# Fitting a nanobody to a YgjP-like metallopeptidase

How does a binder grip a surface built largely of helices, where small alanines lie among larger hydrophobic residues and flexible, charged ones? That is the problem posed by this site on a YgjP-like metallopeptidase domain-containing protein from Eubacteriales. All structures and effects on binding here come from computation, not from experiment.

Target, possibly one domain of the protein: MLRARAKRELPARVAAYAAAMGVTPAGVRITSARTRFGSCNARNSLCFSCYLMANAQPAIDYVIVHELAHIRHKNHSAAFWAEVAKVFPDYRTRRAMLFMPALEKETM

Starting nanobody: QVQLVESGGGLVQAGGSLRLSCAASGSTSSIVIMGWYRQAPGKQRELVAAIVGRTNINYADSVKGRFTLSRDNAKNTVYLQMNSLKPEDTAVYYCNVLSVTEYWGQGTQVTVSS

Backbone model:
Amino acid sequence: MLRARAKRELPARVAAYAAAMGVTPAGVRITSARTRFGSCNARNSLCFSCYLMANAQPAIDYVIVHELAHIRHKNHSAAFWAEVAKVFPDYRTRRAMLFMPALEKETM
Amino acid sequence: QVQLVESGGGLVQAGGSLRLSCAASGSTSSIVIMGWYRQAPGKQRELVAAIVGRTNINYADSVKGRFTLSRDNAKNTVYLQMNSLKPEDTAVYYCNVLSVTEYWGQGTQVTVSS
Repeated sequence: MLRARAKRELPARVAAYAAAMGVTPAGVRITSARTRFGSCNARNSLCFSCYLMANAQPAIDYVIVHELAHIRHKNHSAAFWAEVAKVFPDYRTRRAMLFMPALEKETM
Repeated sequence: QVQLVESGGGLVQAGGSLRLSCAASGSTSSIVIMGWYRQAPGKQRELVAAIVGRTNINYADSVKGRFTLSRDNAKNTVYLQMNSLKPEDTAVYYCNVLSVTEYWGQGTQVTVSS
């Protein structure tokens, strides 16, 4: 359910933010990672955990913008956070909303 | 749901100006992006300008310095002021809004004659 929803919804939403931010990701993939919600590699390919979809939309959007900002800055410098803050000045509030859902219900 | 009402298109001579408007109504509190795309015959739809967040505006390189995007937050309306128009700007212009889902206007024709 979360994976199908992520595959259905995230690629188009990432594309909308990417266009508005003036960046171009090389690709978008959905994973089942439990250790992080998203990543951006050196070639600007983005990955998002399907468990991100359990979060509220403002937190989902923060993760999208966070990974898109890595296209310009492959670090967490002041310049990186300035890029995030251009889109969401309230990014600290959005980040604080994030949670990783429990997995016990999915393993019978 | 979000409904979009576009206006302001038409025919204008090269060097002229037009102002497009797009008013969003309905469930507007979750809008995160508002902007304009265009599609010329035989070409892909392309971004013209978008506001993301409160003040972050991105313009396509082909329109920088000629087009200005602005927003009236009280009316949930964006305006595209198009100056120094060229025949290459001829296209259908679509309002685009990202809220919980993505919404598109019906399109308004802009024709720039030489």

Numbering runs sequentially along each chain rather than following an antibody scheme. Initially, the nanobody's CDR1 and CDR3 loops meet the target helix spanning Arg13 to Ala20, while CDR2 stretches from that helix to Lys86 and Val87. Each variant is compared with the parent, the best design so far.

## 1. S99V

Problem: Is the S99V variant predicted to hold onto the target as well as before?

Solution: No, far less well. In the parent, CDR3's Ser99 hydrogen-bonds through its backbone to target Arg13, but the variant cannot be placed reliably. Branched valine may disfavor the loop shape that presents this backbone.

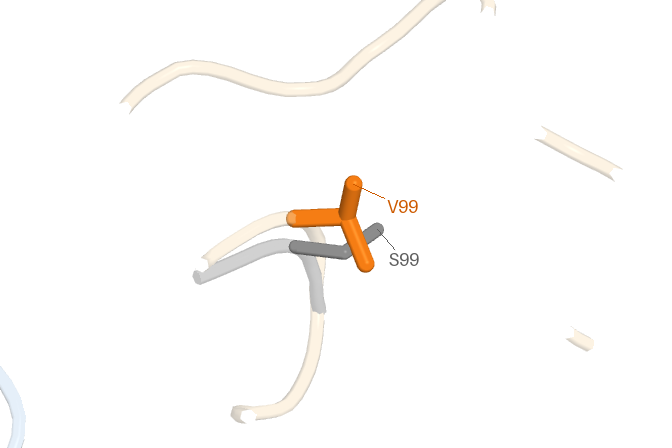
S99V, with no target residue near enough to draw; close-ups show old side chains in gray, new ones in orange and target residues in blue. Only one of the repeated predictions is pictured each time, with dashes for its possible hydrogen bonds; the description keeps to bonds found in a majority of the models.

## 2. I33A

Problem: Does I33A undermine what the parent does well?

Solution: Yes, severely, in the prediction. Ile33 of CDR1 lies against target Ala16, Tyr17 and Ala20, whereas the alanine variant has no dependable pose. A methyl group probably cannot cover this hydrophobic patch.

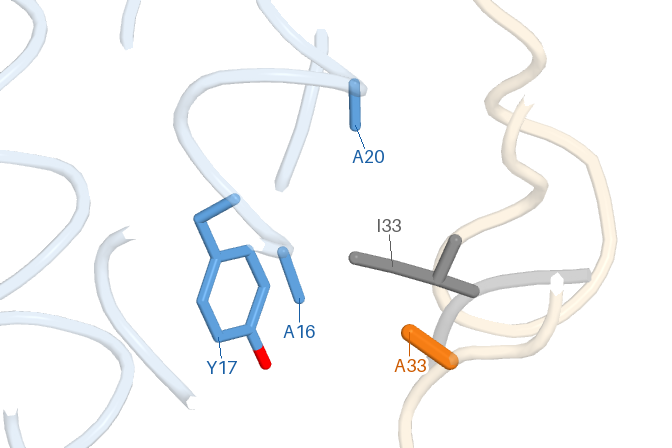
I33A beside target Ala16, Tyr17 and Ala20.

## 3. V52I, N56A and N58R

Problem: How does the variant with V52I, N56A and N58R in CDR2 fare in the model?

Solution: It fares worse. Residue 52 trades target Tyr17 for Met21, and residue 56 now only grazes Lys86. Arg58 reaches Gly22 but lacks asparagine's hydrogen bond to the Ala19 backbone. The binder's Ala50 also leaves target Ala20. Any of these losses could contribute.

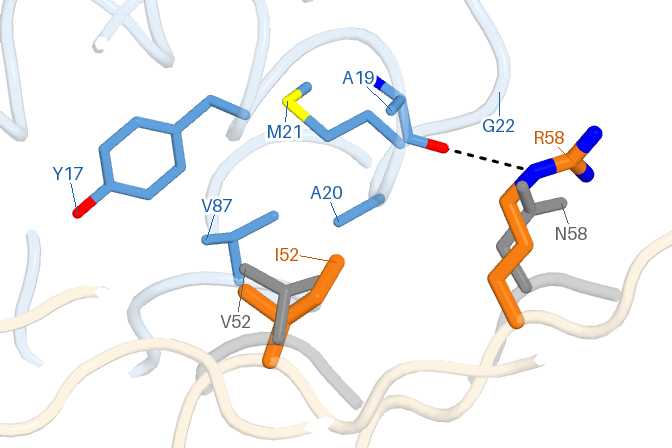
V52I and N58R with target Tyr17, Ala19 through Gly22, and Val87.

## 4. V32G, I33T and L98Y

Problem: What happens to predicted binding with V32G, I33T and L98Y?

Solution: It drops sharply, and no trustworthy pose emerges. In the parent, Val32 and Ile33 of CDR1 and Leu98 of CDR3 all touch target Tyr17. Replacing them together plausibly dismantles the hydrophobic cover around that ring, though their individual roles cannot be separated.

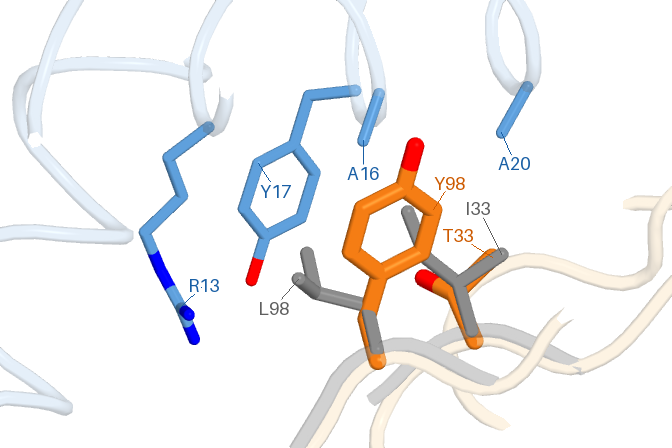
L98Y and I33T laid onto the parent's pose, near target Arg13, Ala16, Tyr17 and Ala20.

## 5. V32L, N56D and N58Y

Problem: With V32L, N56D and N58Y, is the nanobody expected to keep its grip?

Solution: No, it does much worse, and its placement is uncertain. The original residues meet target Tyr17, Lys86 and the Ala19–Ala20 pair, respectively. Aspartate might seem a natural partner for Lys86, but any benefit fails to show in this combination.

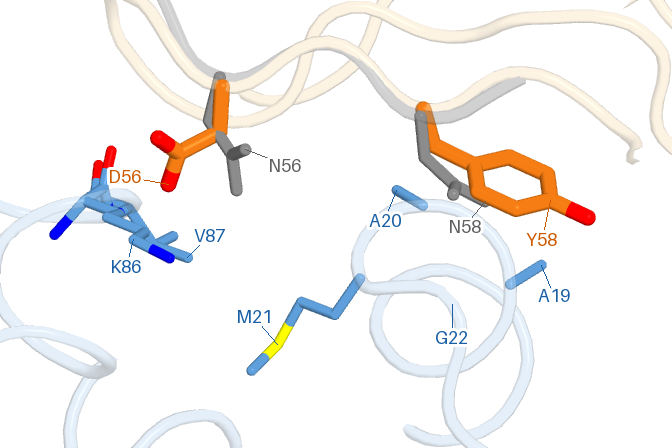
N58Y and N56D laid onto the parent's pose, with target Ala19 through Gly22, Lys86 and Val87.

## 6. S99N

Problem: Does S99N weaken the parent's predicted hold?

Solution: Yes, it does. Asn99 retains the backbone hydrogen bond to target Arg13, so the contacts do not explain the decline. Since valine also does poorly here, serine's small size may suit the loop.

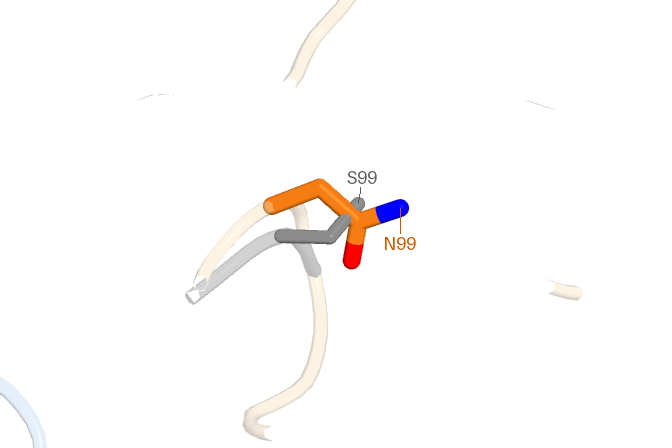
S99N, with no target residue close enough to be shown.

## 7. I33V

Problem: How does the I33V variant compare with the parent in the prediction?

Solution: It fares worse. Val33 keeps target Ala16 and Tyr17 but no longer reaches Ala20. New contacts from binder Ala50, Asn58 and Leu98 to target Ala19, Gly22 and Ala16, respectively, do not compensate. Taken with the larger loss for alanine, this suggests that isoleucine's full length matters.

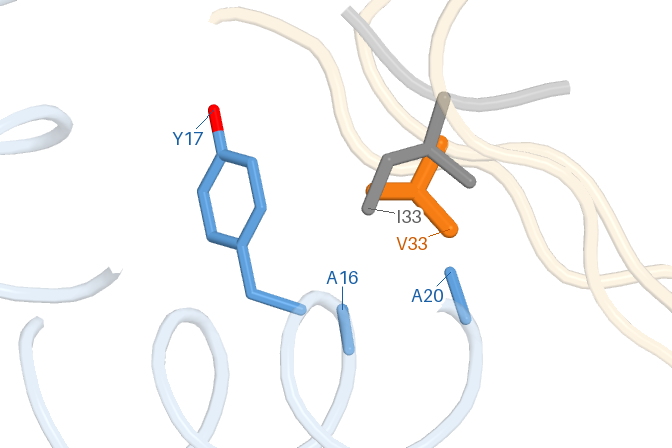
I33V next to target Ala16, Tyr17 and Ala20.

## 8. N58D

Problem: What happens to computed binding in the N58D variant?

Solution: It goes down, and the nanobody adopts a different pose. Asn58's hydrogen bond to the target's Ala19 backbone and its contact with Ala20 disappear. Asp58 forms a salt bridge with Arg13 but sits near the like-charged Glu9. Aspartate lacks the amide NH₂ that can donate to a backbone carbonyl, which may explain the shift.

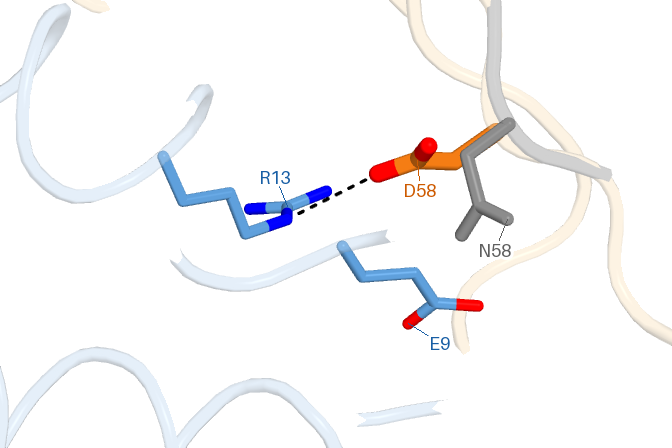
N58D near target Glu9 and Arg13, with the parent laid onto the new pose.

## 9. R54P

Problem: Is the R54P variant predicted to hold on as well as before?

Solution: Yes, and even better, so it becomes the parent. Arg54 in CDR2 has no consistent partner, whereas Pro54 rests against Pro89 in a target loop. The rings offer each other nonpolar surface, and proline may also stiffen CDR2.

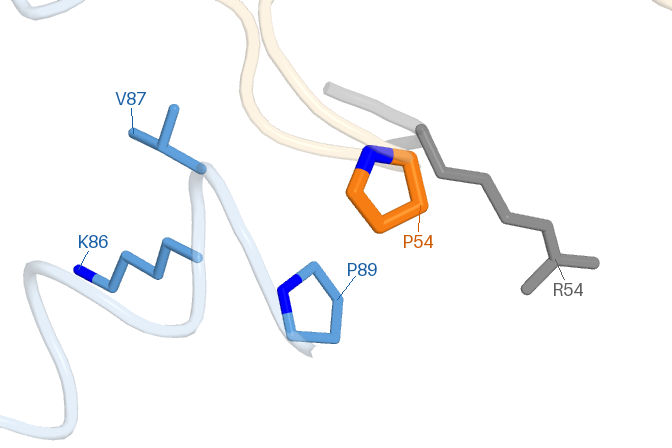
R54P beside target Lys86, Val87 and Pro89.

## 10. P54D

Problem: Does P54D undermine the new parent?

Solution: Yes, predicted binding declines. The contact with target Pro89 vanishes, and Asp54 finds no lasting replacement. With both arginine and aspartate trailing proline, a compact nonpolar ring appears to suit this spot better than either charge.

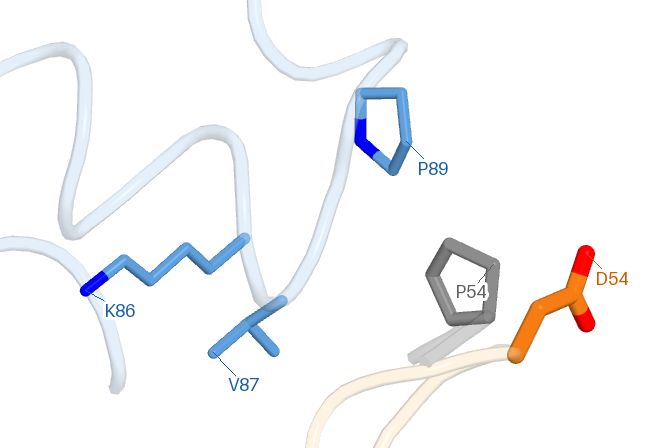
P54D beside target Lys86, Val87 and Pro89.

## 11. I33K, L98I and E102K

Problem: How does the variant carrying I33K, L98I and E102K fare in the model?

Solution: Far worse, with no reliable pose. In the parent, Ile33 covers the target's hydrophobic patch, Leu98 meets Arg13 and Tyr17, and CDR3's Glu102 just brushes Ala16. Burying lysine at 33 is a plausible cost, but the other mutations may share responsibility.

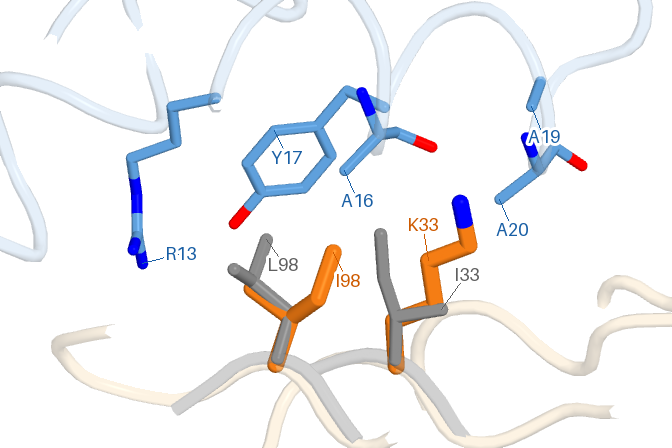
I33K and L98I laid onto the parent's pose, with target Arg13, Ala16, Tyr17, Ala19 and Ala20.

## 12. P54V, S99V and V100W

Problem: What is binding expected to do with P54V, S99V and V100W?

Solution: It falls steeply, leaving the pose unresolved. The mutations replace the proline that meets target Pro89 and the CDR3 residues whose backbones bond to Arg13. S99V is already very damaging alone, so little can be concluded about the other two.

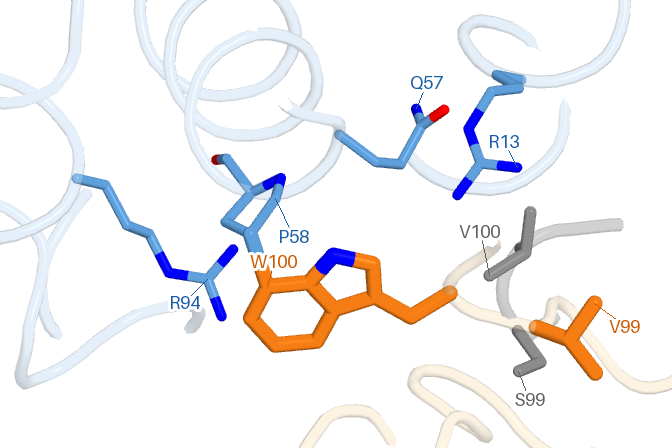
V100W and S99V with target Arg13, Gln57, Pro58 and Arg94.

## 13. N56Q

Problem: Does the N56Q variant hold onto the modelled target as well as before?

Solution: Yes, about as well, and the parent stays. Gln56 lies against target Lys86 just as Asn56 does. The longer amide side chain gains no new partner in this setting.

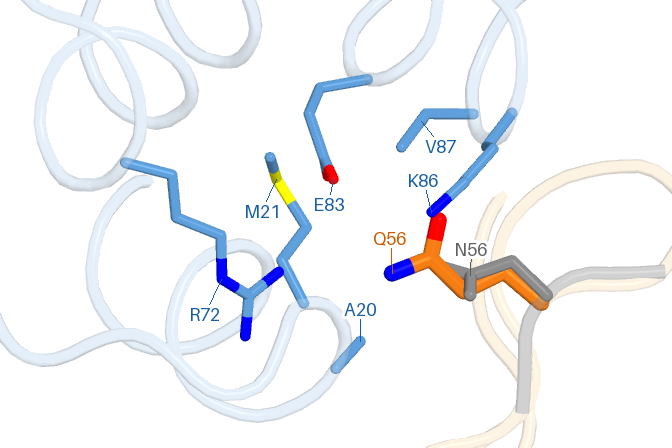
N56Q amid target Ala20, Met21, Arg72, Glu83, Lys86 and Val87.

## 14. V52A, N56Q and V100L

Problem: Do V52A, N56Q and V100L together undermine the parent's predicted binding?

Solution: No, they build on it, and all three are carried forward. Ala52 gives up target Tyr17 and Ala20 but keeps Val87. Gln56 now hydrogen-bonds to the Ala20 backbone and touches Met21 and Val87 as well as Lys86. The binder's Thr55 gains a hydrogen bond to the Lys86 backbone. In CDR3, Leu100 preserves the backbone bond to Arg13 and extends to Gln57.

Because N56Q alone changes little, the gain seems to need one or both companions. Shrinking residue 52 may make room for glutamine, although leucine's added reach could also contribute.

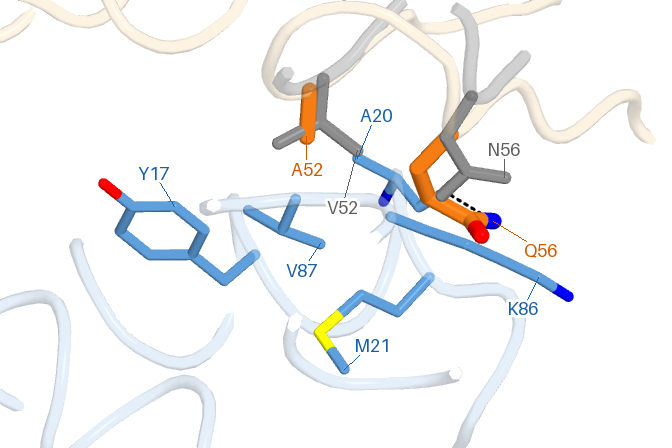
N56Q and V52A with target Tyr17, Ala20, Met21, Lys86 and Val87.

## 15. A52M

Problem: How does the A52M variant fare against the target in the prediction?

Solution: It fares far worse. Met52 adds target Ala20 and Met21 to its Val87 contact, but binder Thr55 and Gln56 lose their hydrogen bonds to the target backbone, and Gln56 leaves Met21. Bulk at 52 apparently crowds out more valuable interactions.

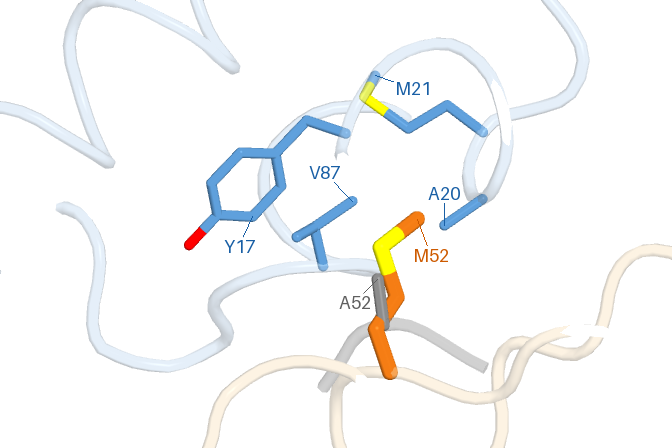
A52M among target Tyr17, Ala20, Met21 and Val87.

## 16. I33E, T55D and Q56F

Problem: What happens to predicted binding with I33E, T55D and Q56F?

Solution: It drops heavily, and no credible pose remains. Glutamate puts a charge where Ile33 meets the target's hydrophobic patch, while the other mutations replace the residues bonded to the Lys86 and Ala20 backbones. Phenylalanine's side chain cannot make glutamine's hydrogen bond, but no single cause is isolated.

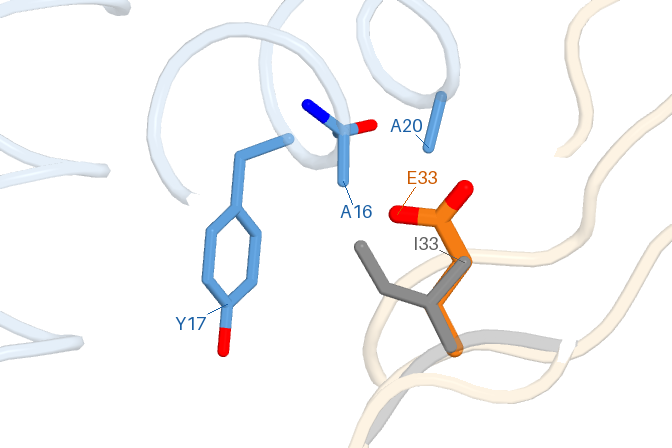
I33E laid onto the parent's pose, beside target Ala16, Tyr17 and Ala20.

## What does this target want from a binder?

The best design is variant 14, carrying V52A, R54P, N56Q and V100L. It is predicted to bind far better than the starting nanobody, with a confidently modelled interface.

Final nanobody: QVQLVESGGGLVQAGGSLRLSCAASGSTSSIVIMGWYRQAPGKQRELVAAIAGPTQINYADSVKGRFTLSRDNAKNTVYLQMNSLKPEDTAVYYCNVLSLTEYWGQGTQVTVSS

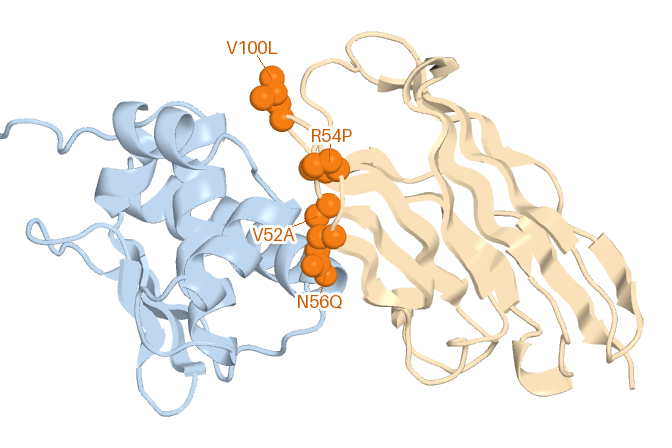
The final complex, with the target in pale blue, the binder in pale orange and side chains that differ from the start as orange spheres.

The predictions favor hydrophobic cover for the target's Ala16, Tyr17 and Ala20. Binder Ile33 is central, with Val32 and Leu98 also meeting Tyr17, and framework Leu47 and CDR2's Ala50 meeting Ala19 and Ala20.

Around that patch, they favor neutral polar residues that bond to the target's backbone: Asn58 to Ala19, Gln56 to Ala20 and Thr55 to Lys86. The latter two bonds appear with a small alanine at 52. Proline at 54 suits target Pro89. In CDR3, serine is preferred at 99, where the backbone joins that of residue 100 in binding Arg13; leucine at 100 also reaches Gln57, though its separate value is untested.

The computed results argue against shortening Ile33, enlarging Ser99, adding bulk at 52, or placing a charge at 54 or aspartate at 58. Charges at 33 also look unpromising, though they appear only in combinations. A new contact or salt bridge is a poor trade here when it costs a hydrogen bond to the target's backbone.